The target is a serine aminopeptidase S33 domain-containing protein from Bacteroidota, and the sequence used here may be just one domain of it. Its site is made mostly of loops, with a small contribution from helices.

Target sequence: MKKMLLATLALLFVTGTSVFAQQNIGLNAEADYPISPADYGLTFEEIHVETPDKKEDNTNLMLFGWHLIPNDKTSRKAMIIAHNGQGNMSYALENAGIFLGMGYHVFMFDYRGYGQSDAFNVSPKFYIYAQFATDLNAMVDYVKKYHTVMTCSIYGYGIGGGLALGVGASNIKTYSVIADAPYITLESIEKTYKEMTGQKIFMPLAYDKAMIEPGNALPVKGDHLRGIMLICGANGDLIKAADVAALANYHKKVTTVYTVPGVNNDMNFESNKDEYYKQVKSFLDGLD

The starting design is a 63-residue minibinder: MEKIKLTEEEKKEAKKILKVLEENDSSDLLKLYPGKSRIEVQEIVDKILSKYFKVEEQEAAEQ

The predicted pose of the binder on its target:
Amino acid sequence: MKKMLLATLALLFVTGTSVFAQQNIGLNAEADYPISPADYGLTFEEIHVETPDKKEDNTNLMLFGWHLIPNDKTSRKAMIIAHNGQGNMSYALENAGIFLGMGYHVFMFDYRGYGQSDAFNVSPKFYIYAQFATDLNAMVDYVKKYHTVMTCSIYGYGIGGGLALGVGASNIKTYSVIADAPYITLESIEKTYKEMTGQKIFMPLAYDKAMIEPGNALPVKGDHLRGIMLICGANGDLIKAADVAALANYHKKVTTVYTVPGVNNDMNFESNKDEYYKQVKSFLDGLD
Amino acid sequence: MEKIKLTEEEKKEAKKILKVLEENDSSDLLKLYPGKSRIEVQEIVDKILSKYFKVEEQEAAEQ
Repeated sequence: MKKMLLATLALLFVTGTSVFAQQNIGLNAEADYPISPADYGLTFEEIHVETPDKKEDNTNLMLFGWHLIPNDKTSRKAMIIAHNGQGNMSYALENAGIFLGMGYHVFMFDYRGYGQSDAFNVSPKFYIYAQFATDLNAMVDYVKKYHTVMTCSIYGYGIGGGLALGVGASNIKTYSVIADAPYITLESIEKTYKEMTGQKIFMPLAYDKAMIEPGNALPVKGDHLRGIMLICGANGDLIKAADVAALANYHKKVTTVYTVPGVNNDMNFESNKDEYYKQVKSFLDGLD
Repeated sequence: MEKIKLTEEEKKEAKKILKVLEENDSSDLLKLYPGKSRIEVQEIVDKILSKYFKVEEQEAAEQ
């Protein structure tokens, strides 16, 4: 995020564009992994996950991922990491470490068009693609194929937070969801971004609102979820803490809200990693 | 060499798409592609805009 802000400011100086065009929330797909689980000394396996979608050659579109293995290999709990669409899954390795430290099998993956997942045309003018929900849903189904896994939960941040709530509420194989700064609806992001910046961010033409939008999924789905954790920075501008907290109303008995003091959503984890870990651990321990 | 170029027709089409998205509802893209489903139109738009923005990035890097 600081890197993205600096790059935006540098572009403004070079191009002479308005200072007000400084924040870009569009997708950013990178093919190369600048860091790997091996660089962190982690035990892991590469995974290839079949989606139900077909490529032009009529073979299934495949996702690439990492299965990070906890020290207790007999653990029967799994966490899927749904990243924010900025870079690729490798940028979430530190977040994955949270769950490894708690004894989870951690399944990281790239959406189509990211990293080493199969090709897809990702435009930086778009906030999200509906197909990313298909990809995350395929991850849930894949993880539950492991017979040693009793529970499969999803941690998502940014667009991954919204996807985690929508897919988690829709797929009964999902045990719990932790969503960091989830969008509520795509319309609300489009409106708020235009109000904040004067610019339009584009949304997909076709999507199932109850599959991809937490504000339209949680009112009608998600009764199977044993826990929902909603995380938002107190000073969230694009995604506001009050709006995220209000999602708790749909599943009050199982929903925990963590509002991160004094920050916008780019700093939820970074502002106090120890407190973030404690809050997440308290939530997950309460599910056992 | 991996430089990507747009034909004049591709540039025109990309600019039509962008104009609709900037000035109208994204559903109005369906009017540019009569007889095609929402999914088909989404795929066309994604392909054209992805290429358009790659070319824009290449040209900015060559300054």

All structures and binding effects described here are computed, and none has been measured. The starting design cannot be placed on the target with confidence. Each mutant is built from, and compared with, the best design so far, called the template. Changes always refer to binder residues.

The first mutant carries S50G, in helix 3, and is predicted to bind more tightly. The binder now takes up a recognizable position, with Gly50 just grazing the target's Asn121. So faint a contact does not explain the gain, though removing the side chain may let the helix approach the target's loop. This mutant becomes the template.

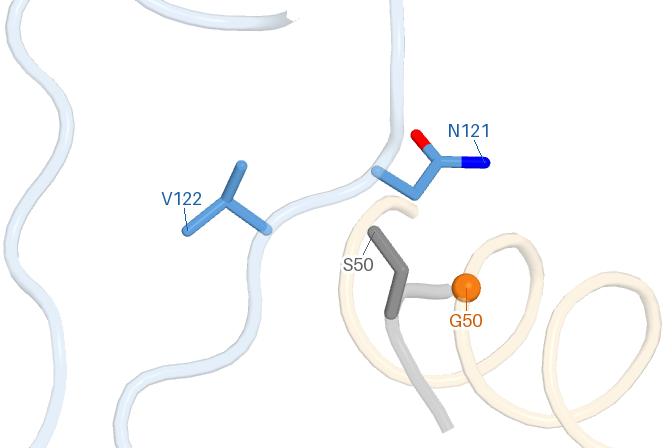
S50G is shown near the target's Asn121 and Val122, with the old side chain in gray, the new residue in orange and target residues in blue. Each close-up shows one of several predicted models, with close polar atoms joined by dashes; the text goes by what most predictions agree on, which may be fewer bonds.

With D25G in a loop and S26P in helix 2, computed binding goes up. Position 25 only brushes the target's Lys200, before and after. Ser26 hardly reaches the target's Leu205, whereas Pro26 rests against both it and Pro204, although the binder's Glu22 loses its packing on the target's Phe202. Proline offers a nonpolar ring and suits the start of a helix, so it is a plausible source of the gain, but its effect cannot be separated from the glycine's. Both changes are kept.

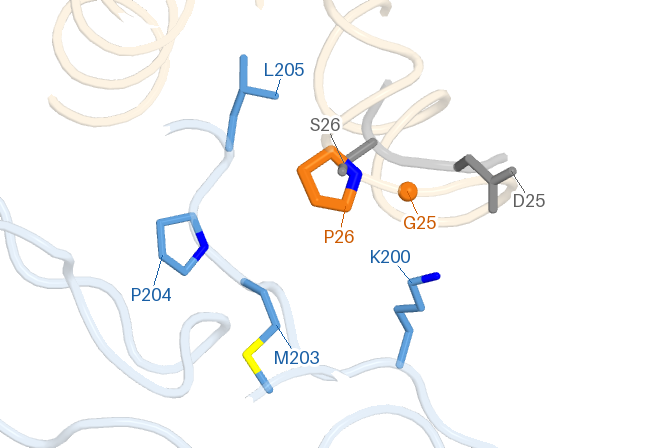
S26P and D25G are shown with the target's Lys200, Met203, Pro204 and Leu205.

R38L, in helix 3, is computed to be strongly unfavorable. In the template, Arg38 forms a hydrogen bond to the backbone of the target's Leu205. Leucine is shorter and has no side-chain donor, and the mutant has no reliable placement on the target. Arginine's reach and polar tip probably both matter here. The template is unchanged.

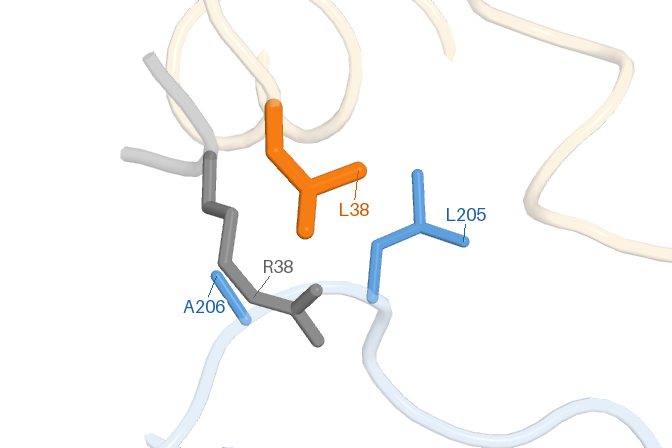
R38L is shown beside the target's Leu205 and Ala206.

The mutant combining E22P in helix 1 with R38E is predicted to bind much more weakly. Glu22 has only glancing contact with the target's Lys200 and Phe202, but proline could distort its helix. Glutamate at 38 reverses the charge and cannot donate arginine's hydrogen bond. Either could account for the loss of a dependable binding position, and neither is kept.

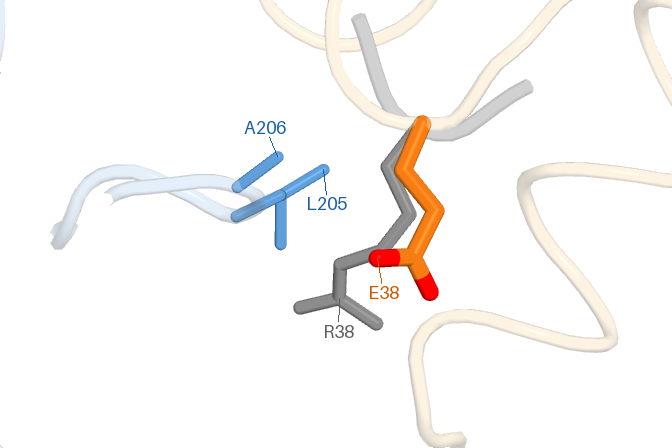
R38E is shown beside the target's Leu205 and Ala206.

When L21Y in helix 1 is paired with R38L, predicted binding is weaker. The template's Leu21 lies against the target's Phe202, and Arg38 bonds to the target's backbone; the mutant's position is uncertain. Since R38L is damaging alone, the result is no evidence that tyrosine itself does harm. The template stays as it is.

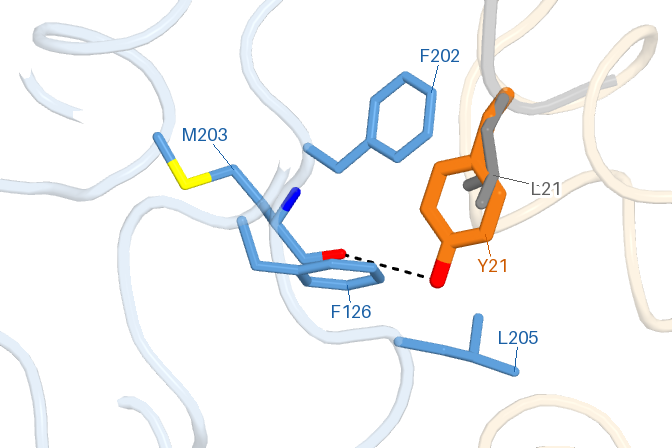
L21Y is shown with the target's Phe126, Phe202, Met203 and Leu205.

N24S in helix 1 and S27E in helix 2 are together computed to be favorable. Ser24 keeps the hydrogen bond that Asn24 makes to the target's Lys200, as expected for a bond made through the binder's backbone. Glu27, like the serine before it, only skims the target's Leu205. Nearby, the binder's Pro26 gains packing on the target's Met203, so the benefit may come from a small adjustment in how the binder sits. Both changes enter the template.

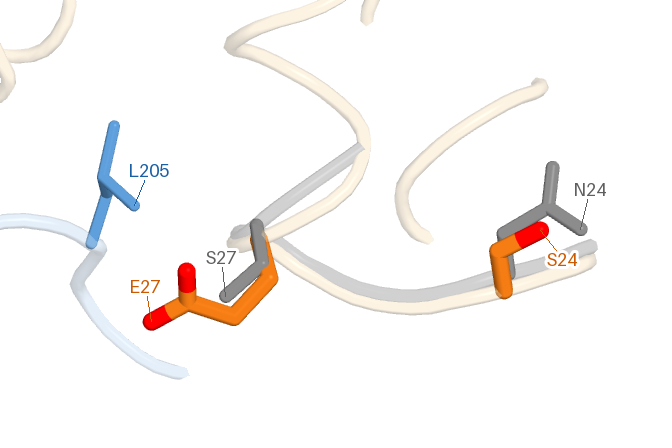
N24S and S27E are shown with the target's Leu205.

For L18E in helix 1 with V41I in helix 3, predicted binding is stronger. Glu18 preserves leucine's contact with the target's Phe202 and also lies along Lys125, forming a salt bridge with it. Glutamate suits this spot because its carbon stem can touch the ring while its charge meets the lysine. Ile41, slightly larger than valine, continues to pack on the target's Leu205.

The surrounding contacts also shift. The binder's Glu22 regains the target's Phe202, and its Asp46 picks up the target's Phe120. The binder's Leu30 and Gln42 stop packing on the target's Leu205, while Arg38 trades its hydrogen bond for packing on that residue. The salt bridge is an attractive explanation, but neither change is tested alone. Both are carried forward.

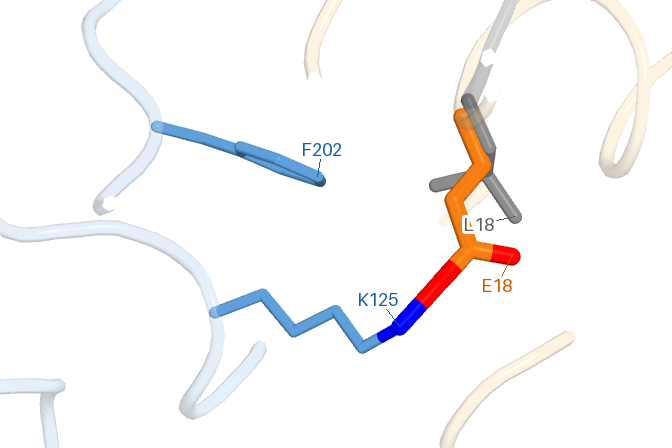
L18E is shown with the target's Lys125 and Phe202.

D46N, in helix 3, sends computed binding sharply down. Asp46 sits against the target's Phe120 and Tyr129 and forms a hydrogen bond with its Gln131. Asn46 retains only the Tyr129 contact. The two side chains are nearly the same size, which suggests that this position depends on the carboxylate's charge or its ability to accept hydrogen bonds. Aspartate stays.

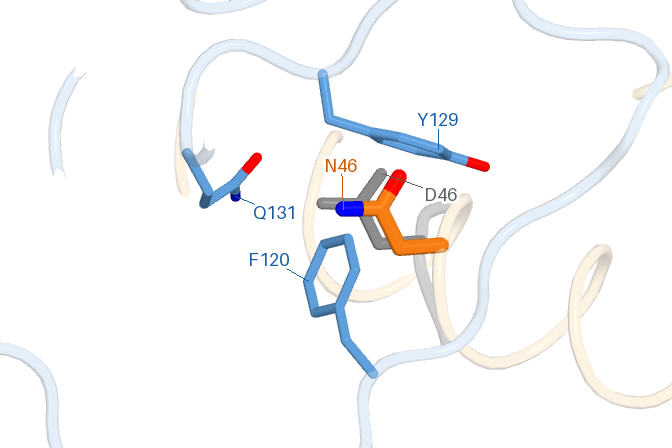
D46N is shown with the target's Phe120, Tyr129 and Gln131.

The R38N mutant is predicted to bind far more weakly. In this template Arg38 packs on the target's Leu205, and with asparagine the binder no longer settles convincingly. Polarity alone is evidently not enough. Leucine, glutamate and asparagine all lack arginine's length and positive charge, and either property may be what counts. Arginine is retained.

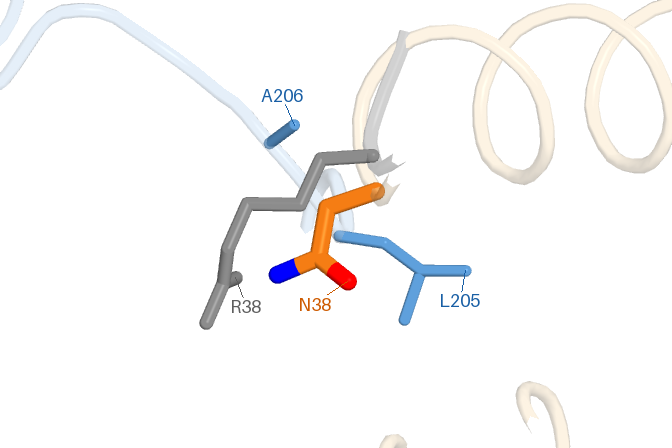
R38N is shown beside the target's Leu205 and Ala206.

With Q42L and F53V, both in helix 3, predicted binding is much weaker. Gln42 nestles against the target's Pro204 and Ala206 and makes hydrogen bonds to the backbone of Leu205 and Ala206, which a leucine side chain cannot do. Phe53 rests on the target's Pro124, and valine has less reach. The mutant cannot be placed reliably, and the pairing leaves each change's share unknown. Both are dropped.

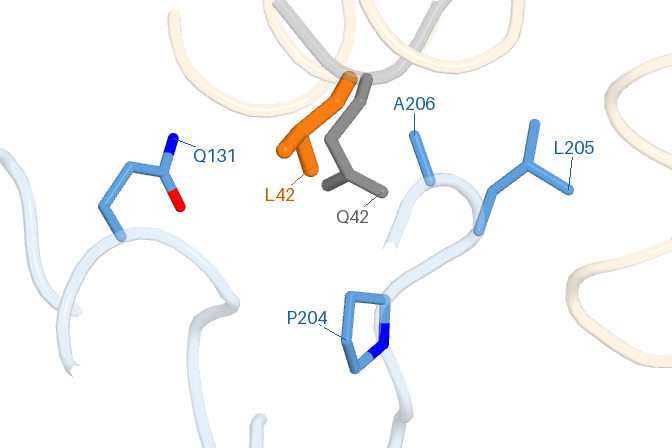
Q42L is shown with the mutant laid onto the template's pose, near the target's Gln131, Pro204, Leu205 and Ala206.

E27P in helix 2 together with I41M in helix 3 is computed to be highly unfavorable. Glu27 has little contact with the target's Leu205, while Ile41 packs against it. A proline directly after Pro26 may strain the binder's backbone, or flexible methionine may fit less snugly than a branched side chain. With no trustworthy placement for the mutant, these possibilities remain open. The template is unchanged.

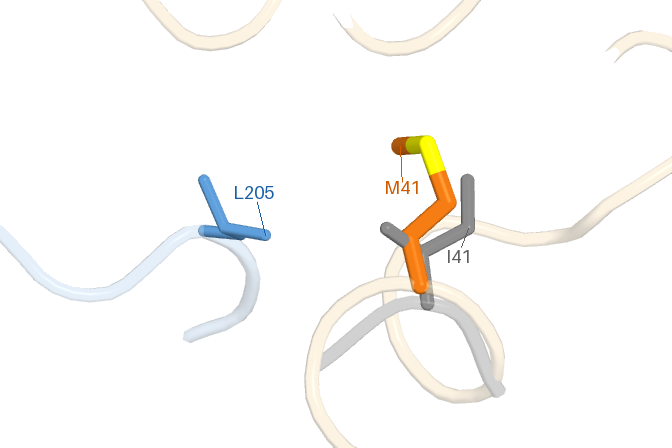
I41M is shown beside the target's Leu205.

Computed binding goes down steeply with E13Q in helix 1 and D46V in helix 3. Position 13 has no lasting contact with the target in either form. Val46 still packs on the target's Phe120 and Tyr129, but the hydrogen bond to Gln131 is gone. The binder's Val45 gains the target's Phe126, while its Glu22 loses Phe202 and its Gln42 loses the bond to the Ala206 backbone. E13Q cannot be cleared, but the result agrees with D46N and suggests that packing does not replace the carboxylate. Neither change is kept.

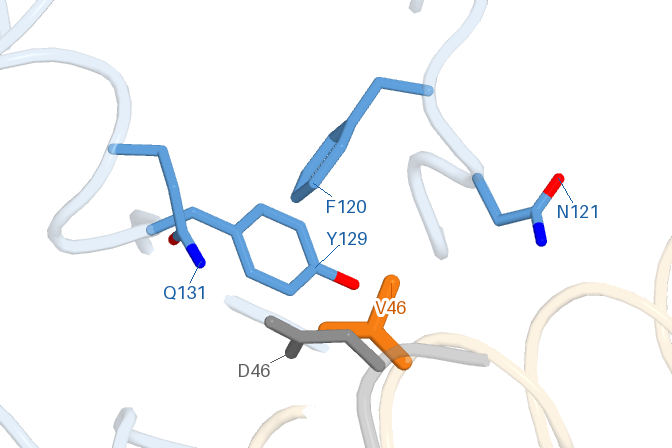
D46V is shown with the target's Phe120, Asn121, Tyr129 and Gln131.

For Q42V alone, predicted binding is far weaker. Valine is too short to copy glutamine's reach and cannot make its hydrogen bonds to the backbone of the target's Leu205 and Ala206. The binder again lacks a clear position. Both nonpolar replacements at 42 thus point to the amide as an anchor, and glutamine stays.

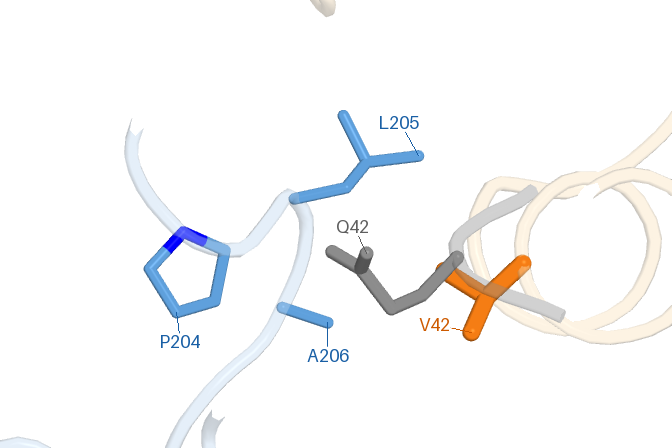
Q42V is shown with the target's Pro204, Leu205 and Ala206.

The mutant with I39Y and F53A, both in helix 3, is predicted to bind much more tightly. Ile39 scarcely meets the target's Ala206, whereas the larger Tyr39 packs on it. Position 53 moves from the target's Pro124 to Ser123 as phenylalanine gives way to alanine. The binder's Pro26 loses the target's Pro204, and its Asp46 loses Phe120. Adding bulk at one end of the helix and removing it at the other may seat it better, though neither change can be credited separately. Both are kept.

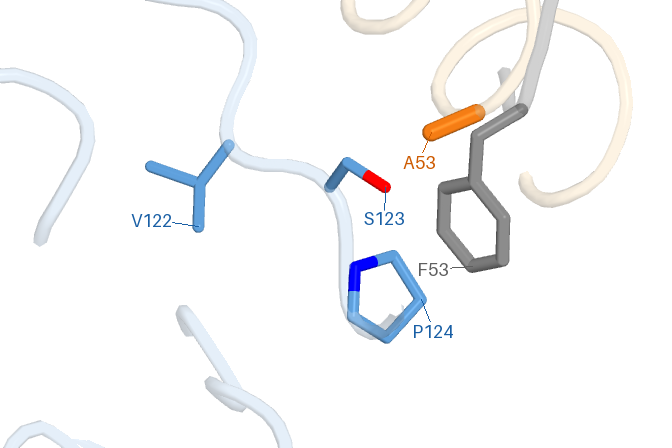
F53A is shown with the target's Val122, Ser123 and Pro124.

That mutant is the best design overall. It carries L18E, N24S, D25G, S26P, S27E, I39Y, V41I, S50G and F53A, has a confidently modelled interface, and is predicted to bind far more tightly than the start.

Final sequence: MEKIKLTEEEKKEAKKIEKVLEESGPEDLLKLYPGKSRYEIQEIVDKILGKYAKVEEQEAAEQ

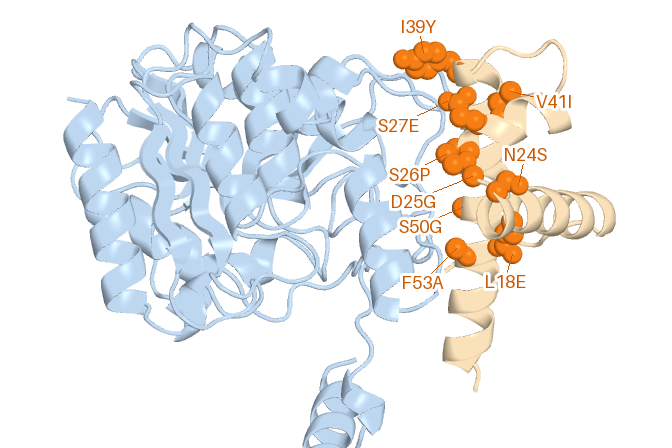
The whole final complex is shown with the target in pale blue, the binder in pale orange and the side chains that differ from the start as orange spheres.

For this target, the predictions most clearly favor three residues on the binder's helix 3, each supported by a single-change mutant. Gln42 supplies an amide for the backbone of the target's Leu205 and Ala206, Asp46 a carboxylate for its Gln131, and Arg38 a long, positively charged side chain beside its Leu205.

Around these, the favored design surrounds the target's Leu205 with nonpolar Pro26, Leu29 and Ile41, and covers its Ala206 with Tyr39. The binder's Leu21 and Leu49 meet the target's Phe202, with Leu49 also reaching Phe126. An acidic side chain at 18 pairs with the target's Lys125, while the binder's Glu22 and the backbone of its Ser24 engage Lys200. Small residues at 50 and 53 appear to suit the target's loop around Asn121 and Ser123, where the binder's Lys54 also packs. Most of these preferences rest on paired changes or modelled contacts alone, so they are less certain.

The predictions argue against shortening or neutralizing Arg38, making position 42 nonpolar, or removing the charge at 46, even with a residue as similar as asparagine. Proline at 22 or 27 and methionine at 41 also deserve caution, although each appears only alongside another change.